Side-chain replacements in a nanobody designed against a tetratricopeptide repeat protein

The target was a tetratricopeptide repeat protein from unclassified Oleiphilus, possibly a single domain of it.

Target sequence: LESDPSFSLKTFEELHTKYPGTIAISIFLAEAEYSAGKKQDAFERLKQLLEFNPNNYPSALLLAELYDLEKRYAEAENILIKLTRAQEDNPLVWYMLSEIHGQAGNIVGLRQARAQFFILTGRYDQAIEQLQLGIKIAKPNSRLASIMKGQLDRAYDLKENPPF

Starting nanobody, numbered sequentially along the chain: QVQLVESGGGLVQPRGSLRLSCAASGFTFSSSYMSWYRQAPGKEREMVSTITLFGLPKNYSDSVKGRFTISRDNAKNTVYLHMNSLKPEDTAVYYCNAGSFSINPWGQGTQVTVSS

Structure prediction before any mutation:
Amino acid sequence: LESDPSFSLKTFEELHTKYPGTIAISIFLAEAEYSAGKKQDAFERLKQLLEFNPNNYPSALLLAELYDLEKRYAEAENILIKLTRAQEDNPLVWYMLSEIHGQAGNIVGLRQARAQFFILTGRYDQAIEQLQLGIKIAKPNSRLASIMKGQLDRAYDLKENPPF
Amino acid sequence: QVQLVESGGGLVQPRGSLRLSCAASGFTFSSSYMSWYRQAPGKEREMVSTITLFGLPKNYSDSVKGRFTISRDNAKNTVYLHMNSLKPEDTAVYYCNAGSFSINPWGQGTQVTVSS
């Protein structure tokens, strides 16, 4: 049921008062705060939530989404990069990172993350293409170039030996 | 496998309204951005709007801003497009897709025709 943002905010404020330690309620409250125009409150809530729960996937994801919506792409990148370490097999995280890298003008990062998305979804030819392009434009011998070369080896192996 | 079924299209008068629905299966709906696209006769498929995991609208094409509203219901695995103030230019087949460069299979779409 679609409802007035102010009504949703009041509801989750009341729930949060009753259950202040429940992470899920805090996440819903932050979303309601943002939707009601209380953007600073939403950001502060999520940052505090992540300070005490640094690997909480839904909190990190919502915070990255809010940064994306506010066009604060560098901050969204930082959240998502950390999330790839905790959720390295989740294609959605890599998809979001590639899109945000593109918005931030980080084309090498875009190609690296998009390739990982393609690997995780079985699209090995597309992954190889992204990696070849990314390696071509990366600084030689950089950390990111090394990561992409490893991804490239992996993509060729999976193409020859698909898991199914 | 990903399956997306669009519905709710039809013939409508200019300035009319429609609500499109897209029922999704074969993936974790609540973990996917969802988008609406449209394709008019003889034209390329274009993005109309995107909605985030938490139901926040992200993008609207300039041609639909202020007239269309995207929403989602994770309990029903459904994304909606609420279309108001329809114009003949909105005539197209409308498609939904899950969150990844329009690379998932396309459904059959739902036809929206705005007569004049």

All structures and all effects of sequence changes described here were computed, not measured.

The first design put valine in place of Ser100, in the binder's CDR3, and was predicted to be neutral. The serine had only grazed the target's Tyr95. The valine's backbone formed a hydrogen bond to the target's Glu99, but the binder's Phe101 lost its packing against that glutamate and Arg114, so gain and loss may have cancelled. The starting sequence remained the template, the best design so far and the basis for further replacements.

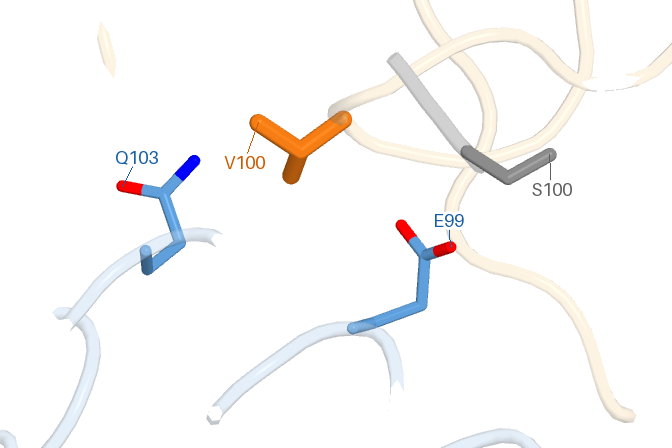
Valine in place of Ser100 near the target's Glu99 and Gln103, with the old binder laid onto the new pose (old side chain gray, new orange, target residues blue). The close-ups each come from a single predicted structure, whose polar contacts are dashed; the discussion ignores those that don't recur across predictions.

Proline in place of Ser32, in CDR1, was predicted to be strongly beneficial. The serine had made no steady contact, whereas the proline packed against the target's Leu92, Tyr95 and Met96, and the binder's Ser31 also reached that tyrosine. Proline's nonpolar ring probably suited this hydrophobic patch, and it may also have stiffened the loop. This design became the template.

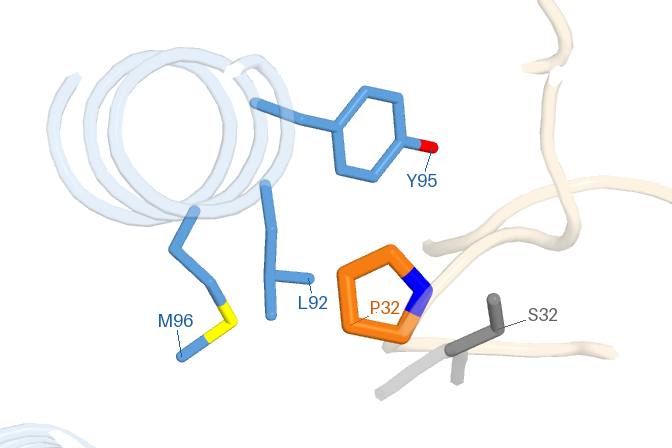
Proline in place of Ser32, with the target's Leu92, Tyr95 and Met96.

Another design combined leucine in place of Phe54 in CDR2 with serine in place of Gly99 and histidine in place of Phe101 in CDR3. The prediction was deleterious. The leucine kept the phenylalanine's contacts with the target's Leu61, Leu62 and Glu65 but missed Pro58. Binder position 99 stayed marginal, and the histidine gave up Phe101's packing on the target's Leu110 and Arg114. Reduced packing was a plausible cause, though no single replacement could be blamed. The template was unchanged.

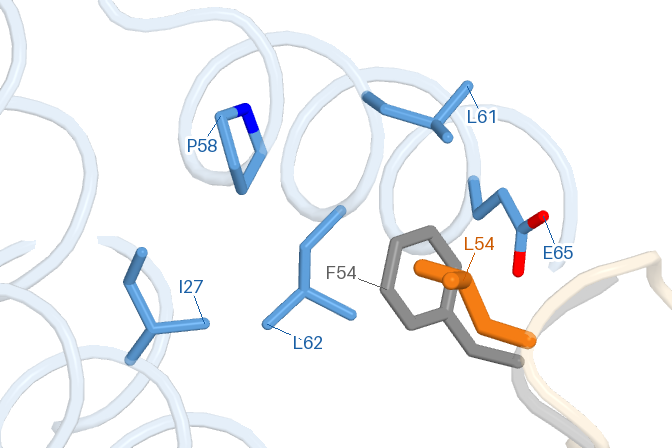
Leucine in place of Phe54, with the target's Ile27, Pro58, Leu61, Leu62 and Glu65.

With histidine in place of Leu56, in CDR2, the predicted effect was beneficial. The leucine had packed on the target's Glu31 and Leu69. The histidine kept both, added Tyr34, and hydrogen-bonded to Glu31 and Glu65. An imidazole ring can both pack and donate hydrogen bonds, which likely suited this mixture of acidic and nonpolar neighbors. CDR3 also gained backbone hydrogen bonds to the target's Tyr95 and Arg123, although some packing elsewhere was lost. His56 joined Pro32 in the template.

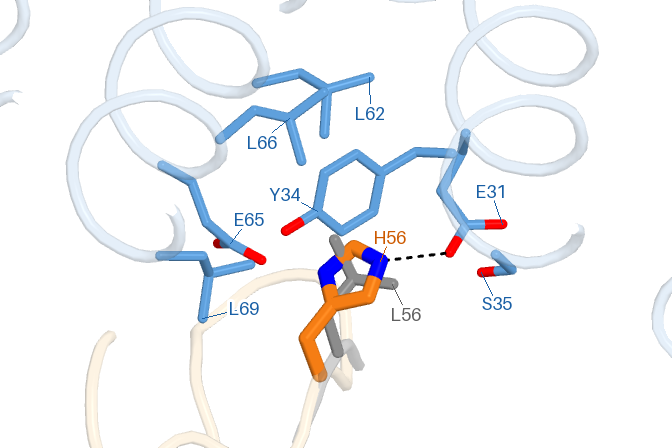
Histidine in place of Leu56, with target residues including Glu31, Tyr34, Glu65 and Leu69.

Histidine in place of Phe54 gave a neutral prediction. Like the phenylalanine, it packed on the target's Leu61, Leu62 and Glu65 and made a backbone hydrogen bond to that glutamate. It added a side-chain hydrogen bond to the same residue, but this brought no evident advantage, perhaps because a polar group must shed water to form such a bond. The template kept Phe54.

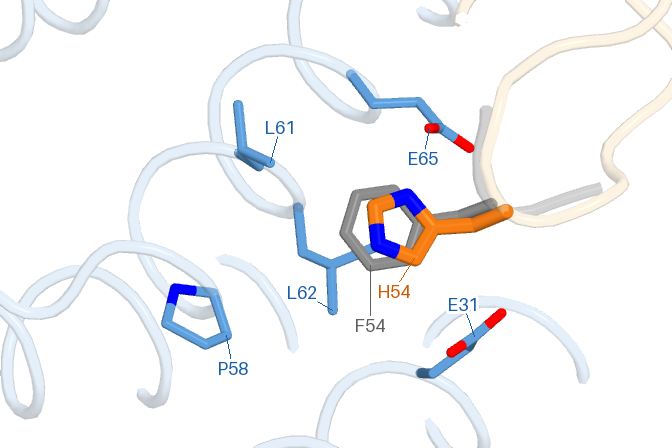
Histidine in place of Phe54, with the target's Glu31, Pro58, Leu61, Leu62 and Glu65.

Serine in place of Pro32, histidine in place of Phe54 and tyrosine in place of Asn104 were together predicted to be beneficial. The binder shifted on the target. Ser32 retained only the target's Tyr95 from the proline's patch, but the binder's Thr28 and Ser31 now covered Leu92, and its Tyr33 covered Met96. His54 exchanged the target's Leu61 for Glu31 and again hydrogen-bonded to Glu65, while His56 lost its own bond to Glu65. In CDR3, Tyr104 brushed the target's Phe117 and Arg123, where the asparagine had made no steady contact.

Since His54 alone had been neutral, the gain presumably involved the other replacements or their combination. Proline was evidently dispensable here, with its neighbors covering the patch. All three replacements entered the template.

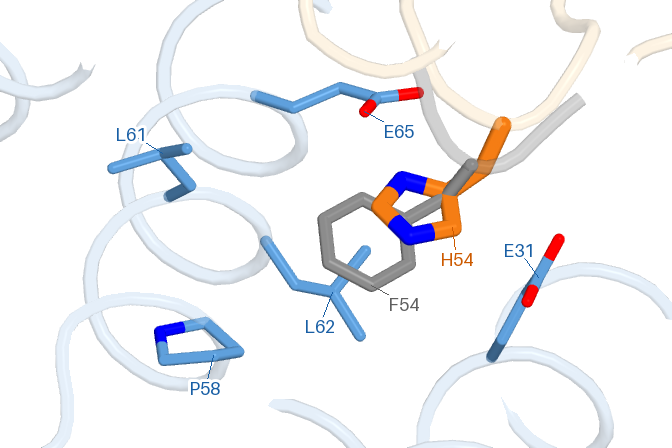
Histidine in place of Phe54 in the combined design, with the target's Glu31, Pro58, Leu61, Leu62 and Glu65.

Phenylalanine in place of Ala98, at the start of CDR3, was predicted to be deleterious. Both residues made only glancing contact with the target's Tyr95. CDR1 gained contacts with the target's Tyr95 and Phe117, but the binder's Asn59 lost a hydrogen bond to Gln103 and its Phe101 lost Ile107. The bulky ring may have displaced the loops without finding a site of its own. The template kept Ala98.

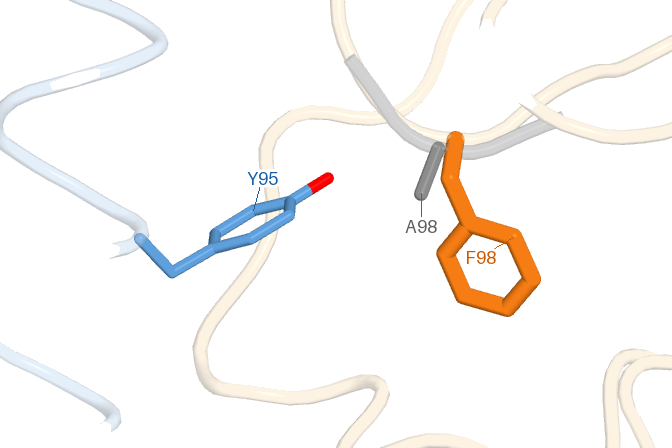
Phenylalanine in place of Ala98, with the target's Tyr95.

For asparagine in place of Tyr33, in CDR1, the prediction was strongly deleterious. The tyrosine had packed on the target's Met96, Glu99 and Gln103 while hydrogen-bonding to Asp68. The asparagine offered only a backbone hydrogen bond to the target's Tyr95, and the binder's Thr28, Thr52 and Leu53 also lost packing. A long aromatic side chain with a polar tip apparently bridged target helices in a way that a short amide could not. Tyr33 stayed in the template.

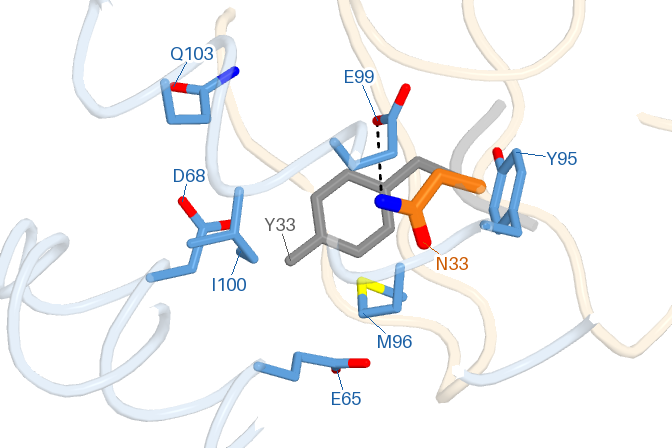
Asparagine in place of Tyr33, with target residues including Asp68, Tyr95, Met96, Glu99 and Gln103.

Asparagine in place of Phe101 was predicted to be neutral. The phenylalanine had packed on the target's Gly102, Ile107 and Leu110. The asparagine held only Leu110, but preserved the backbone hydrogen bond to the target's Arg114. In this pose the ring therefore seemed to contribute less than its contacts suggested. The template was retained.

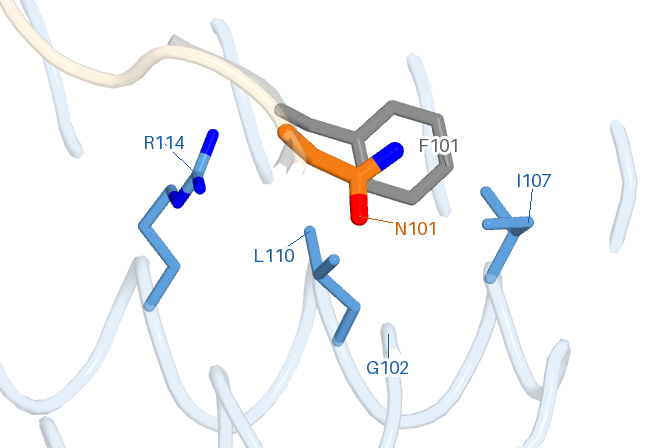
Asparagine in place of Phe101, with the target's Gly102, Ile107, Leu110 and Arg114.

The design with glutamine in place of Ser102, in CDR3, also came out neutral in the prediction. The serine had skimmed the target's Arg114, and the glutamine hydrogen-bonded to it through the backbone, which requires no particular side chain. Contacts with the target's Gln103 and Ile107 were lost elsewhere, possibly offsetting that bond. The template kept Ser102.

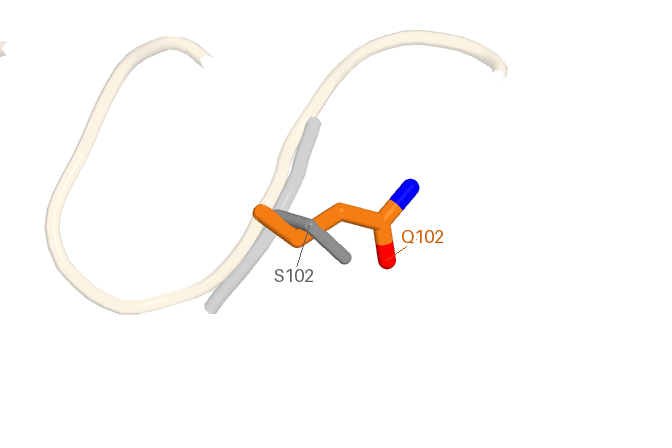
Glutamine in place of Ser102, with no target residue near enough to be drawn.

Threonine in place of Ser100, tyrosine in place of Phe101 and tyrosine in place of Ser102 had a neutral predicted effect as a group. The threonine preserved the serine's hydrogen bonds to the target's Glu99 and added one to Gln103. Tyr101 reproduced the phenylalanine's contacts, and Tyr102 made a backbone hydrogen bond to the target's Arg114. Keeping a hydroxyl at 100 and a ring at 101 probably left the loop working much as before. None was carried forward.

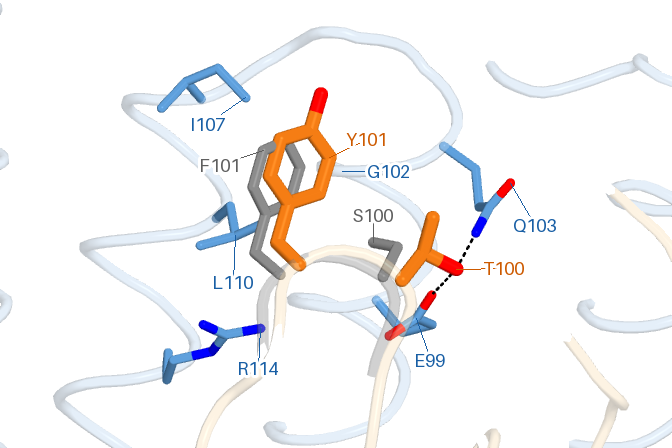
Tyrosine in place of Phe101 and threonine in place of Ser100, with target residues including Glu99, Gln103, Ile107, Leu110 and Arg114.

A design with asparagine in place of His54 was predicted to be deleterious. The asparagine still packed on the target's Glu31 and Glu65 and kept a side-chain hydrogen bond to the latter. However, it lost the histidine's packing on Leu62 and its backbone bond to Glu65, and more distant contacts with the target's Gln103 and Ile107 disappeared. Because phenylalanine and histidine had performed alike, filling this site with a ring seemed to matter more than polarity. His54 remained in the template.

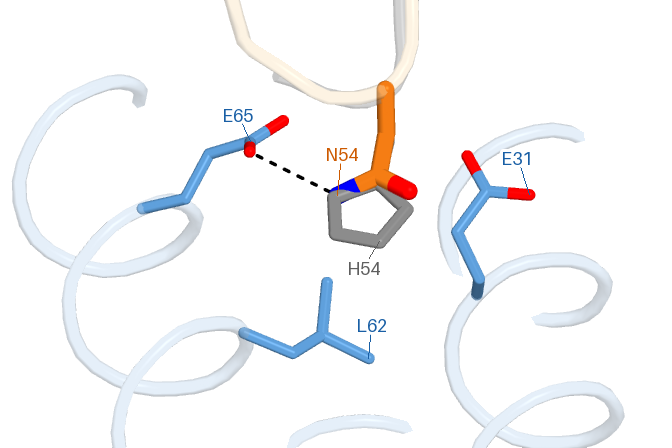
Asparagine in place of His54, with the target's Glu31, Leu62 and Glu65.

The prediction for threonine in place of His56 was strongly deleterious. The histidine had packed on the target's Tyr34 and Leu69, but the new design could not be placed on the target with confidence, so its contacts were unknown. Threonine is shorter than either histidine or leucine and may have been unable to reach this surface. The template kept His56.

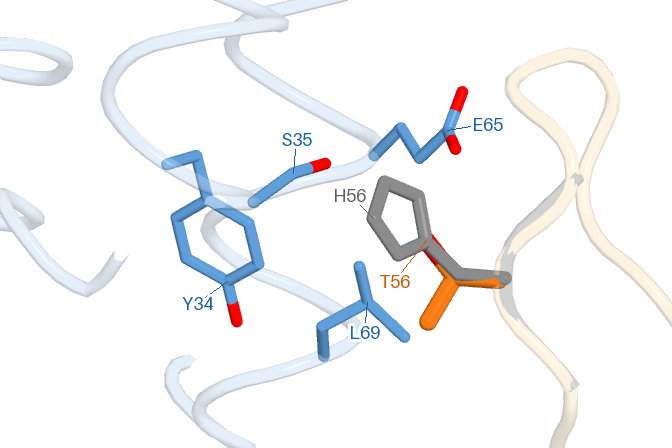
Threonine in place of His56, laid onto the earlier design's pose, with the target's Tyr34, Ser35, Glu65 and Leu69.

Arginine in place of Ser32 and aspartate in place of Tyr33 in CDR1, with glutamine in place of Gly55 in CDR2, were predicted to be strongly deleterious. The arginine packed on the target's Phe117 instead of Tyr95, and binder position 55 remained peripheral. The aspartate lost all of the tyrosine's contacts and brought a negative charge to a position that had faced the target's Asp68 and Glu99. Removing Tyr33 had been very costly on its own and could have sufficed here, although the replacements were not separated. The template was unchanged.

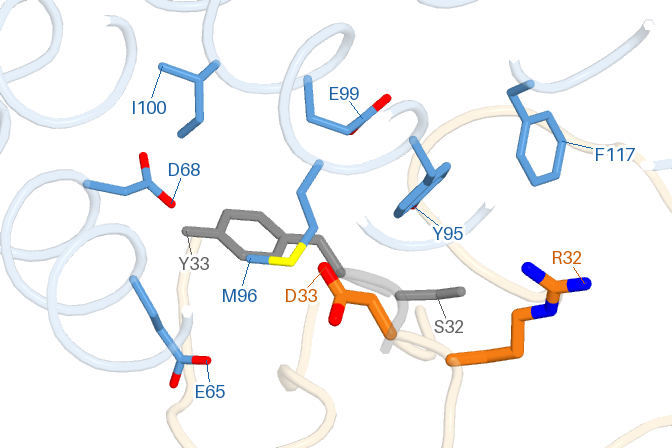
Aspartate in place of Tyr33 and arginine in place of Ser32, with target residues including Asp68, Tyr95, Met96, Glu99 and Phe117.

Valine in place of Ser31, in CDR1, was neutral according to the prediction. It kept the serine's packing on the target's Leu92 and added Leu61. The contacts did not explain why this extra hydrophobic packing brought no gain. The template kept the serine.

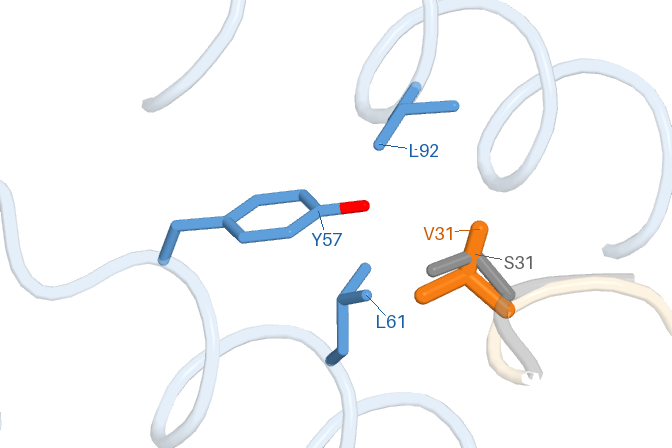
Valine in place of Ser31, with the target's Tyr57, Leu61 and Leu92.

Arginine in place of Ser31 was likewise predicted to be neutral. It packed on the target's Leu92, as the serine had, and formed no salt bridge. Tolerance of small polar, nonpolar and long charged side chains suggested a position at the exposed rim of the interface. The template again stood.

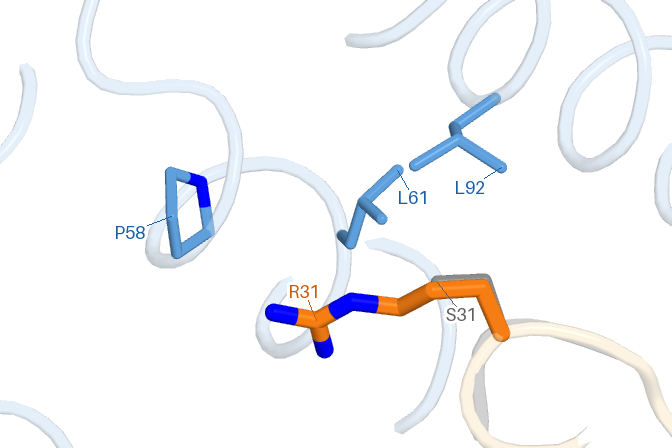
Arginine in place of Ser31, with the target's Pro58, Leu61 and Leu92.

Combining arginine in place of His54, aspartate in place of Ser102 and glycine in place of Tyr104 gave a strongly deleterious prediction. The arginine formed a salt bridge with the target's Glu31, but lost the histidine's packing on Leu62 and side-chain bond to Glu65. Asp102 made no steady contact, and Gly104 only grazed the target. The binder's Tyr33, Thr52 and His56 also lost packing on the target's Gln103, Leu69 and Tyr34, respectively. The blame could not be divided, but a new salt bridge did not rescue the combination, and the template was retained.

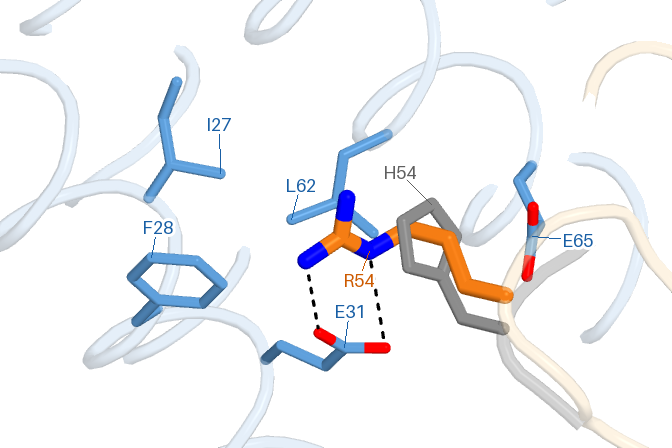
Arginine in place of His54, with the target's Ile27, Phe28, Glu31, Leu62 and Glu65.

The best design overall thus carried histidine in place of Phe54, histidine in place of Leu56 and tyrosine in place of Asn104, with position 32 back to serine. Together these replacements were predicted to be strongly beneficial relative to the start, and the interface was modelled with confidence.

Best design: QVQLVESGGGLVQPRGSLRLSCAASGFTFSSSYMSWYRQAPGKEREMVSTITLHGHPKNYSDSVKGRFTISRDNAKNTVYLHMNSLKPEDTAVYYCNAGSFSIYPWGQGTQVTVSS

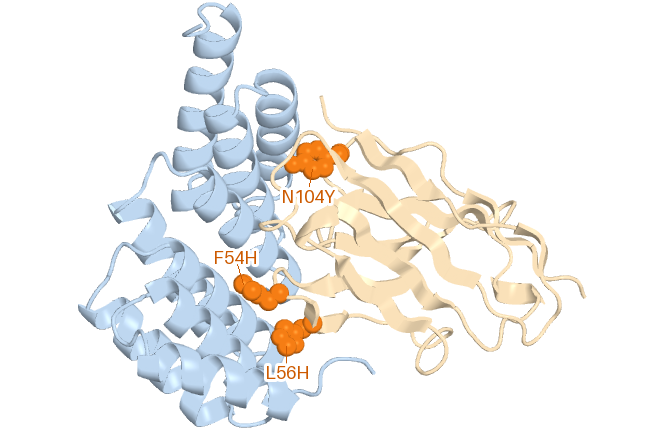
The whole final complex, with the target pale blue, the binder pale orange and side chains that differ from the start as orange spheres.

Against this target, the predictions favored side chains able both to pack and to hydrogen-bond on helices that mixed acidic and hydrophobic residues. They favored tyrosine at binder position 33, spanning the target's Asp68, Met96, Glu99 and Gln103; a ring at 54, either histidine or phenylalanine, against Leu62 and Glu65; and histidine at 56, against Tyr34 and Leu69. Covering the target's Leu92, Tyr95 and Met96 also appeared valuable, whether by Pro32 or by its CDR1 neighbors. The binder's Thr52, Leu53, Lys58 and Ile103 supplied further contacts, including a salt bridge from Lys58 to the target's Asp68, but were never varied.

Binder positions 31 and 100 to 102 tolerated several side chains without predicted gain. The predictions argued against short polar residues at 33, 54 and 56, against a bulky ring at 98, and against assuming that an added hydrogen bond or salt bridge would improve a design.